Designing a minibinder against a ferredoxin

The target was a ferredoxin from Oleiharenicola lentus, or possibly one domain of it, and the binder was a helical protein of 91 residues.

Target sequence: MATLADRLPLNVAGRFYVDSSCIDCDQCRTEAPDFFERDADTGTSFLKRQPDTADDVALVQQAAMNCATGSIGDDGA

Starting binder: SMEEMFLRLFKKFLEKFPKKPNKEKVAEGFAKYMAKMHEFLSEETIKKAAENLKEYADKLSKEDLVLFLREVKKENPELFDEIIREYKKLS

The predicted pose of the binder on its target:
Amino acid sequence: MATLADRLPLNVAGRFYVDSSCIDCDQCRTEAPDFFERDADTGTSFLKRQPDTADDVALVQQAAMNCATGSIGDDGA
Amino acid sequence: SMEEMFLRLFKKFLEKFPKKPNKEKVAEGFAKYMAKMHEFLSEETIKKAAENLKEYADKLSKEDLVLFLREVKKENPELFDEIIREYKKLS
Repeated sequence: MATLADRLPLNVAGRFYVDSSCIDCDQCRTEAPDFFERDADTGTSFLKRQPDTADDVALVQQAAMNCATGSIGDDGA
Repeated sequence: SMEEMFLRLFKKFLEKFPKKPNKEKVAEGFAKYMAKMHEFLSEETIKKAAENLKEYADKLSKEDLVLFLREVKKENPELFDEIIREYKKLS
């Protein structure tokens, strides 16, 4: 389960974030390419944009559910 | 396919999790994912997962291997038994 204390630094501010448990599996970037991007320096993903429509929120929530290490949280600022 | 994606993610997990500072949390997270996927995995896919685990076992510390397997057993004892059965065949 993602924790806010482990939030990766490149995530833009907002509800959703990737934490340091990310293993660079590319699922989130494949499923939601408008919202997730790879940080090559750390080999992890981060949110480059927060979803703001109901459809985009649902897409990011789906990516969170499909994350194999549970590394996408939704309790951010 | 879903099973091909599972096997690809398993290899990535085995490669990455020992190097993570929060490796116990990462192992628990992946074990929960495996437990969720179990009903969709064929016997052949479980065999391939055991083969992947065997391939990486020499690169893992004994502590890391035990950590991962303990999390799998906790989350889905039946999947654990299936993986161990296949793993033992690979001697």

The site consisted mostly of target loops, including the N-terminus, the stretch from D19 to D26, and C67 to T69. Target Q27, M65 and N66 contributed from helices. The binder faced this surface with its first two helices and the loop between them. Every structure and binding outcome here was computed, and none was measured.

Variant 1. F13Y and K16L changed helix 1 of the starting binder, where F13 grazed target I23 and K16 rested against it. Taken together, the edits appeared to disfavor predicted binding strongly. No reliable bound pose emerged, so the added hydroxyl and the lost charge could not be judged separately. The starting design was kept.

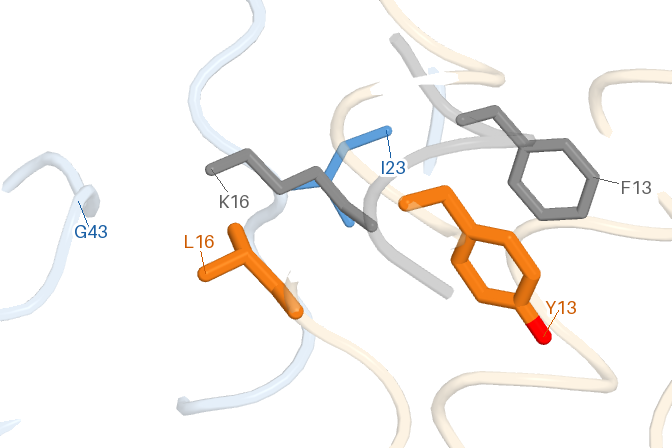
Binder edits F13Y and K16L near target I23 and G43, with old side chains gray, new ones orange and target residues blue. These views use one predicted model apiece and draw its polar contacts as dashes; the text goes by what most predictions agree on, which may be fewer bonds.

Variant 2. F13L and Y33A replaced the ring beside target I23 and a helix 2 ring that lay against target A68. When introduced into this binder, they impaired predicted binding and were dropped. L13 packed against I23 and A33 still met A68, but binder N22 and K36 lost their hydrogen bonds to target S20 and the M65 backbone. The smaller side chains may have let the binder shift.

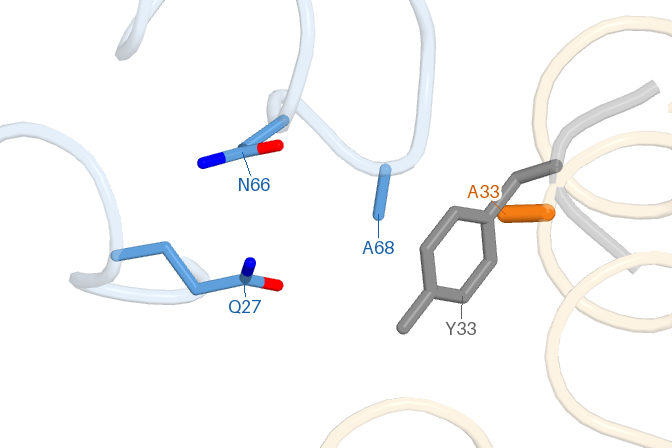
Binder edit Y33A with target Q27, N66 and A68.

Variant 3. Y33K alone exchanged the ring against target A68 for a long, charged side chain. The variant was predicted to be neither stronger nor weaker, and was not kept. K33 retained the A68 contact and hydrogen-bonded to the backbone of target M65 and N66, while binder K36 lost its bond to M65. Gains and losses probably balanced, suggesting that a ring was not essential here.

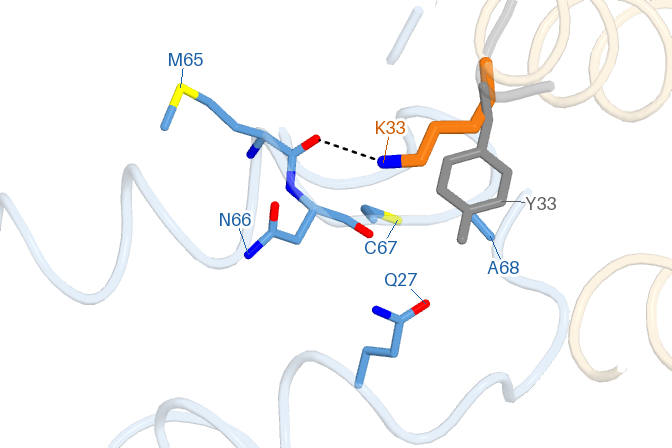
Binder edit Y33K with target Q27 and M65 to A68.

Variant 4. Y33W enlarged the ring against target A68, and V66D changed a helix 4 residue with no lasting target contact. Together they appeared to favor predicted binding, and this became the best design so far. W33 lay against A68, while binder D66 also made no lasting contact. Broader coverage by tryptophan was a plausible cause, although neither edit was tested alone.

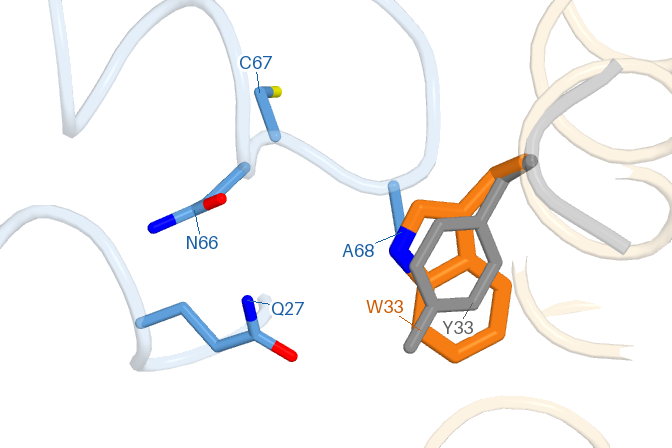
Binder edit Y33W with target Q27, N66, C67 and A68.

Variant 5. F30H altered the helix 2 phenylalanine that covered target A68 and T69. In this binder, it impaired predicted binding and was discarded. H30 hydrogen-bonded to the A68 backbone, but binder L9 lost its packing with target Q27, as did K12 with target I23 and D24. New hydrogen bonds apparently did not compensate for the lost nonpolar packing.

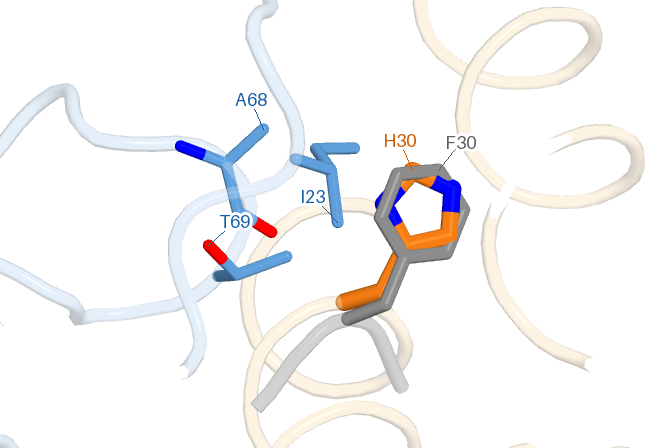
Binder edit F30H with target I23, A68 and T69.

Variant 6. R8K changed the helix 1 arginine that formed a salt bridge with target D26, and W33Y restored tyrosine against target A68. Compared with the best design so far, this was predicted to be the weaker binder and was set aside. Both interactions survived, so the contacts did not explain the decline. It was consistent with a preference for W33, but R8K could also have contributed.

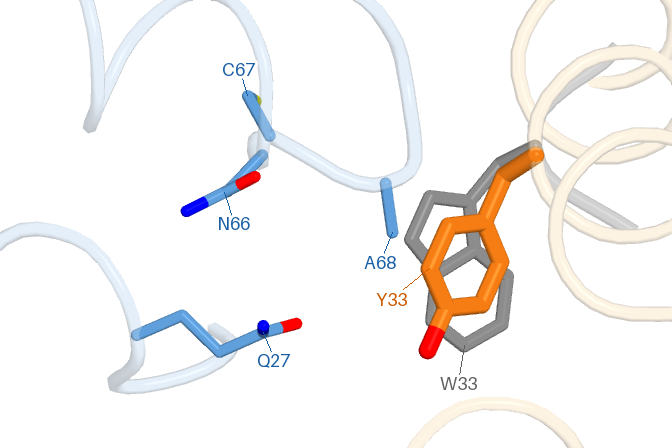
Binder edit W33Y with target Q27, N66, C67 and A68.

Variant 7. R8K, at the salt bridge to target D26, was paired with K25E in helix 2. Binder K25 had formed salt bridges with target D6 and D19 and hydrogen bonds with target T3 and the M1 backbone. The pair appeared to disfavor predicted binding strongly and was dropped. K8 kept its salt bridge, whereas E25 put a negative charge beside D6 and D19. Repulsion was the likely explanation, though K25E was not isolated.

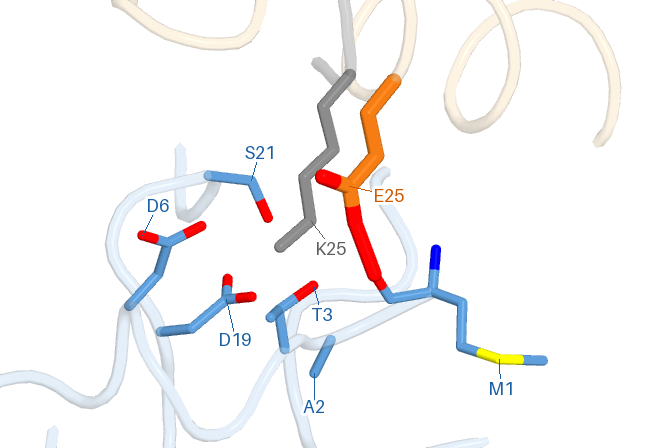
Binder edit K25E with target M1, A2, T3, D6, D19 and S21.

Variant 8. K20R changed the loop lysine that hydrogen-bonded to the backbone of target S20 and C22 and leaned on target S21. Once introduced, it impaired predicted binding, so K20 stayed. R20 only brushed the target, and binder K12 lost its packing with target I23. The charge was unchanged, so the broad guanidinium group probably fitted these backbone carbonyls less well than lysine's compact amine.

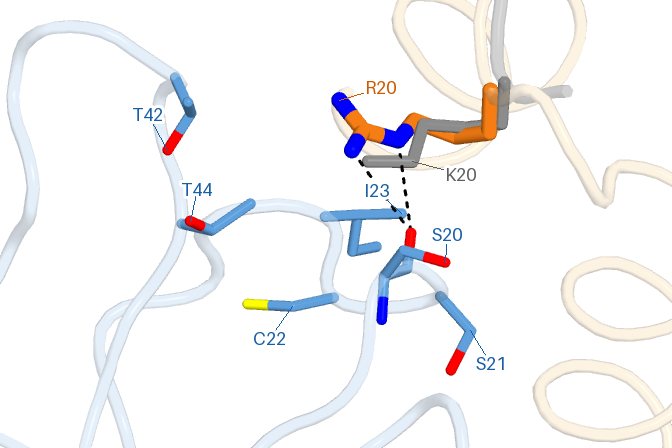
Binder edit K20R with target S20 to I23, T42 and T44.

Variant 9. L9I changed the helix 1 leucine lying against target C25 and Q27. The variant was predicted to be the stronger binder and became the best design so far. I9 kept both partners. Binder R8 gained a hydrogen bond to the C25 backbone, while K12 lost one to the target D24 backbone. Branching nearer the main chain may have seated the helix more favorably.

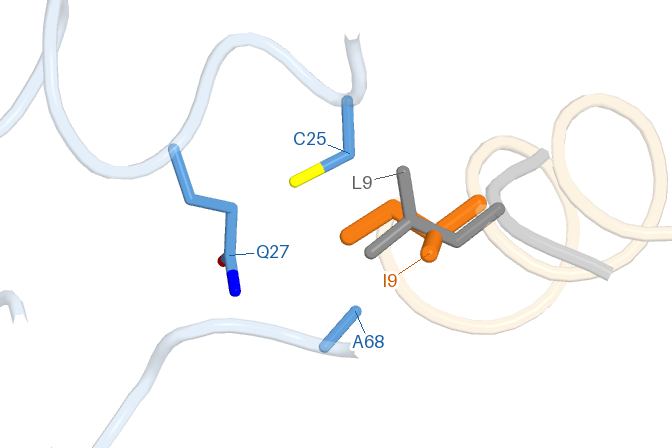
Binder edit L9I with target C25, Q27 and A68.

Variant 10. V26L lengthened the helix 2 valine that touched target S21. Taken on its own, it appeared to disfavor predicted binding, and V26 was retained. L26 packed against target T69 instead of S21, suggesting that the longer side chain did not fit where valine had sat.

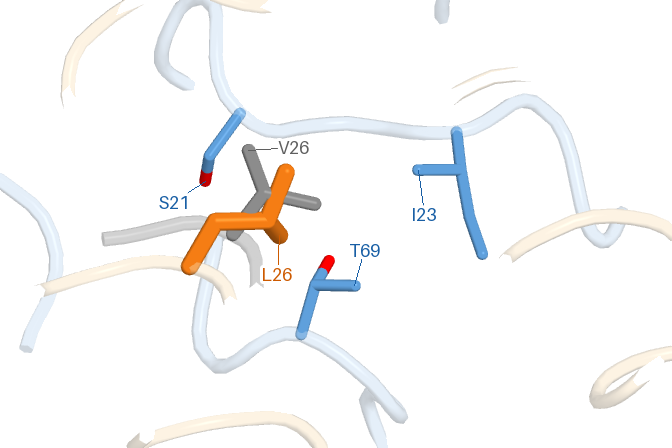
Binder edit V26L with target S21, I23 and T69.

Variant 11. K25Q replaced the lysine bonded to target T3, D6 and D19. W33Y replaced the tryptophan on target A68, which by now also hydrogen-bonded to the target N66 backbone. In this binder, the edits impaired predicted binding and were not kept. Q25 hydrogen-bonded to target T3, D19, S21 and the M1 backbone, but could form no salt bridges. Y33 met A68 without the N66 bond. Either loss could have mattered.

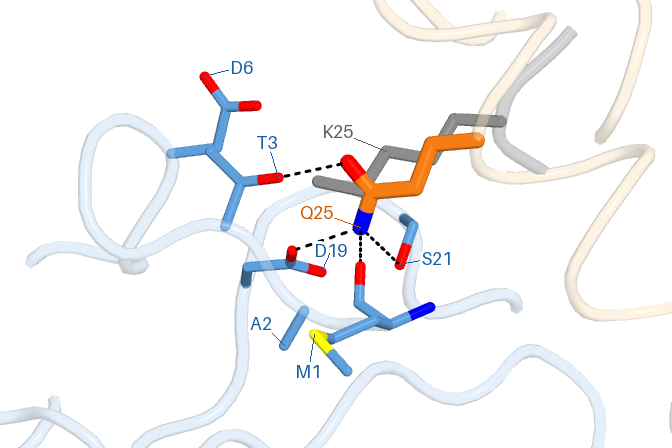
Binder edit K25Q with target M1, A2, T3, D6, D19 and S21.

Variant 12. I9K put a charge at the position packed against target C25 and Q27, and K25N removed the charge paired with target D6 and D19. This variant was predicted to be much the weaker binder and was discarded. It had no dependable pose. Burying a lysine and giving up salt bridges were both plausible costs.

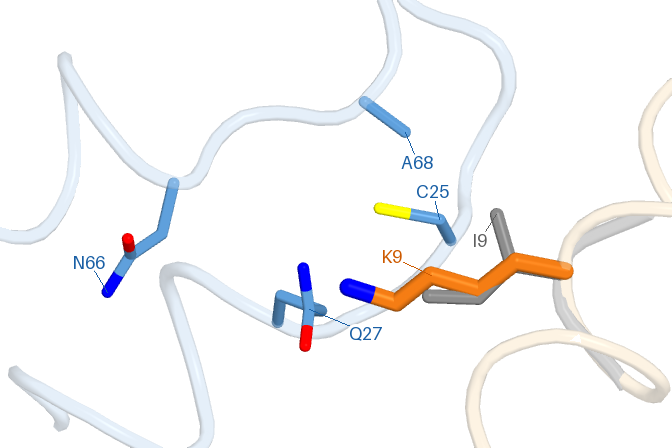
Binder edit I9K, with the variant overlaid on the earlier design's pose, near target C25, Q27, N66 and A68.

Variant 13. P21E changed a loop proline that skimmed target S20, and E24R changed a helix 2 glutamate with no persistent target contact. Taken together, they appeared to favor predicted binding, giving a new best design so far. Neither new residue held a contact with the target, so the interface offered no direct explanation. An effect on the loop carrying binder K20 was possible.

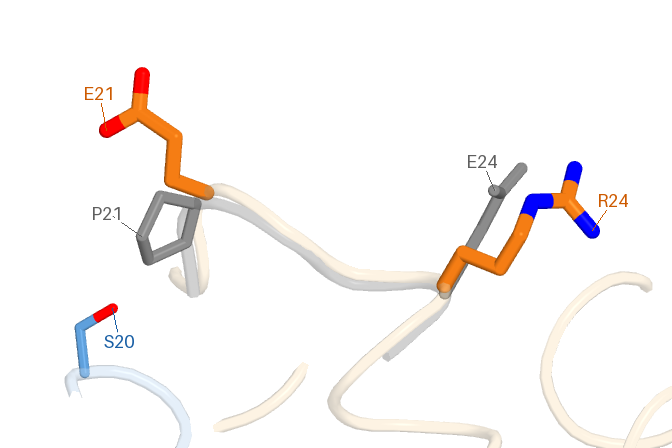
Binder edits P21E and E24R with target S20.

Variant 14. K25H replaced the lysine bonded to target T3, D6 and D19, while F30Y added a hydroxyl to the ring on target A68 and T69. When introduced, they impaired predicted binding and were dropped. Y30 kept both contacts, but H25 only grazed target M1 and T3. Histidine is shorter and mostly uncharged, so the missing salt bridges were the likelier cause.

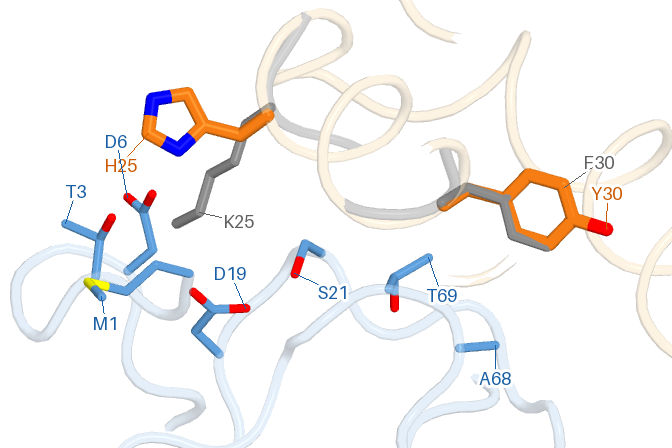
Binder edits K25H and F30Y with target M1, T3, D6, D19, S21, A68 and T69.

Variant 15. V26I enlarged the residue on target S21, and F30L removed the ring over target A68 and T69. The result was predicted to be a far weaker binder and was set aside. I26 still met S21, but L30 reached only A68, and binder W33 lost its bond to the target N66 backbone. Reduced coverage may have unsettled helix 2, although crowding by I26 could not be excluded.

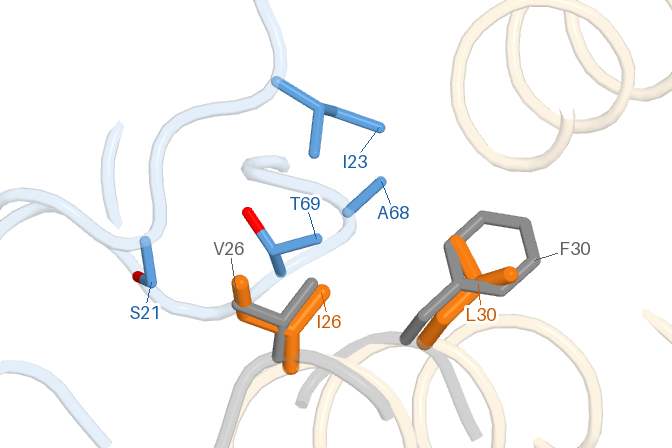
Binder edits V26I and F30L with target S21, I23, A68 and T69.

Variant 16. K16L and K20R replaced two lysines resting on target I23, of which K20 also hydrogen-bonded to the backbone of target S20 and C22. Together they appeared to disfavor predicted binding strongly and were not kept. L16 still packed against I23, and R20 kept only the C22 bond. K20R had already been unfavorable alone, and removing a positive charge near this acidic target may have added to the cost.

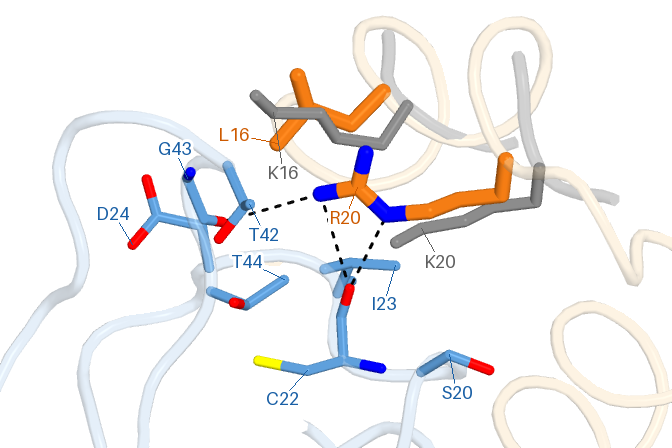
Binder edits K16L and K20R with target S20, C22, I23, D24 and T42 to T44.

The best design overall was variant 13, carrying L9I, P21E, E24R, Y33W and V66D. It had a confidently modelled interface and was predicted to bind far better than the start.

Final binder: SMEEMFLRIFKKFLEKFPKKENKRKVAEGFAKWMAKMHEFLSEETIKKAAENLKEYADKLSKEDLDLFLREVKKENPELFDEIIREYKKLS

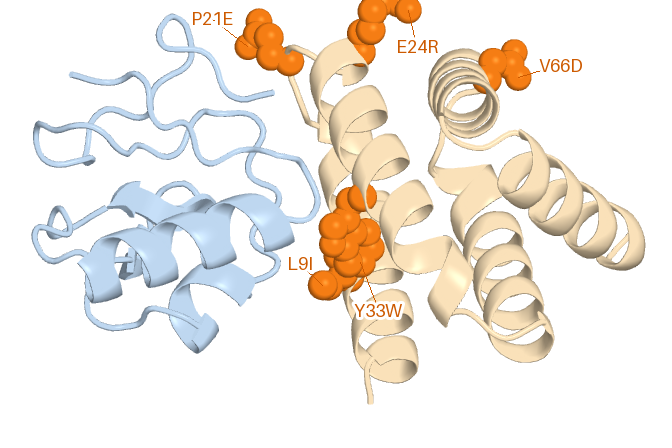
The final complex, with the target pale blue, the binder pale orange and side chains that differ from the start as orange spheres.

For this target, the predictions favored well-placed lysines alongside closely fitted nonpolar side chains. Binder K25 supplied a positive charge to target D6 and D19, and K20 reached the backbone of target S20 and C22. Isoleucine was preferred to leucine at binder position 9, against target C25 and Q27, and valine to leucine at 26, against target S21. Phenylalanine at binder position 30 covered target A68 and T69. Tryptophan at 33, beside target N66 and A68, was favored too, though only tested with other edits. Binder F13 and K16 flanked target I23, and R8 bonded to the target C25 backbone.

The clearest changes to avoid were arginine at 20, leucine at 26 and histidine at 30, each predicted to weaken binding on its own. With less certainty, because the edits came in pairs, the predictions also argued against an acidic or neutral residue at 25, lysine at 8 or 9, and leucine at 16 or 30.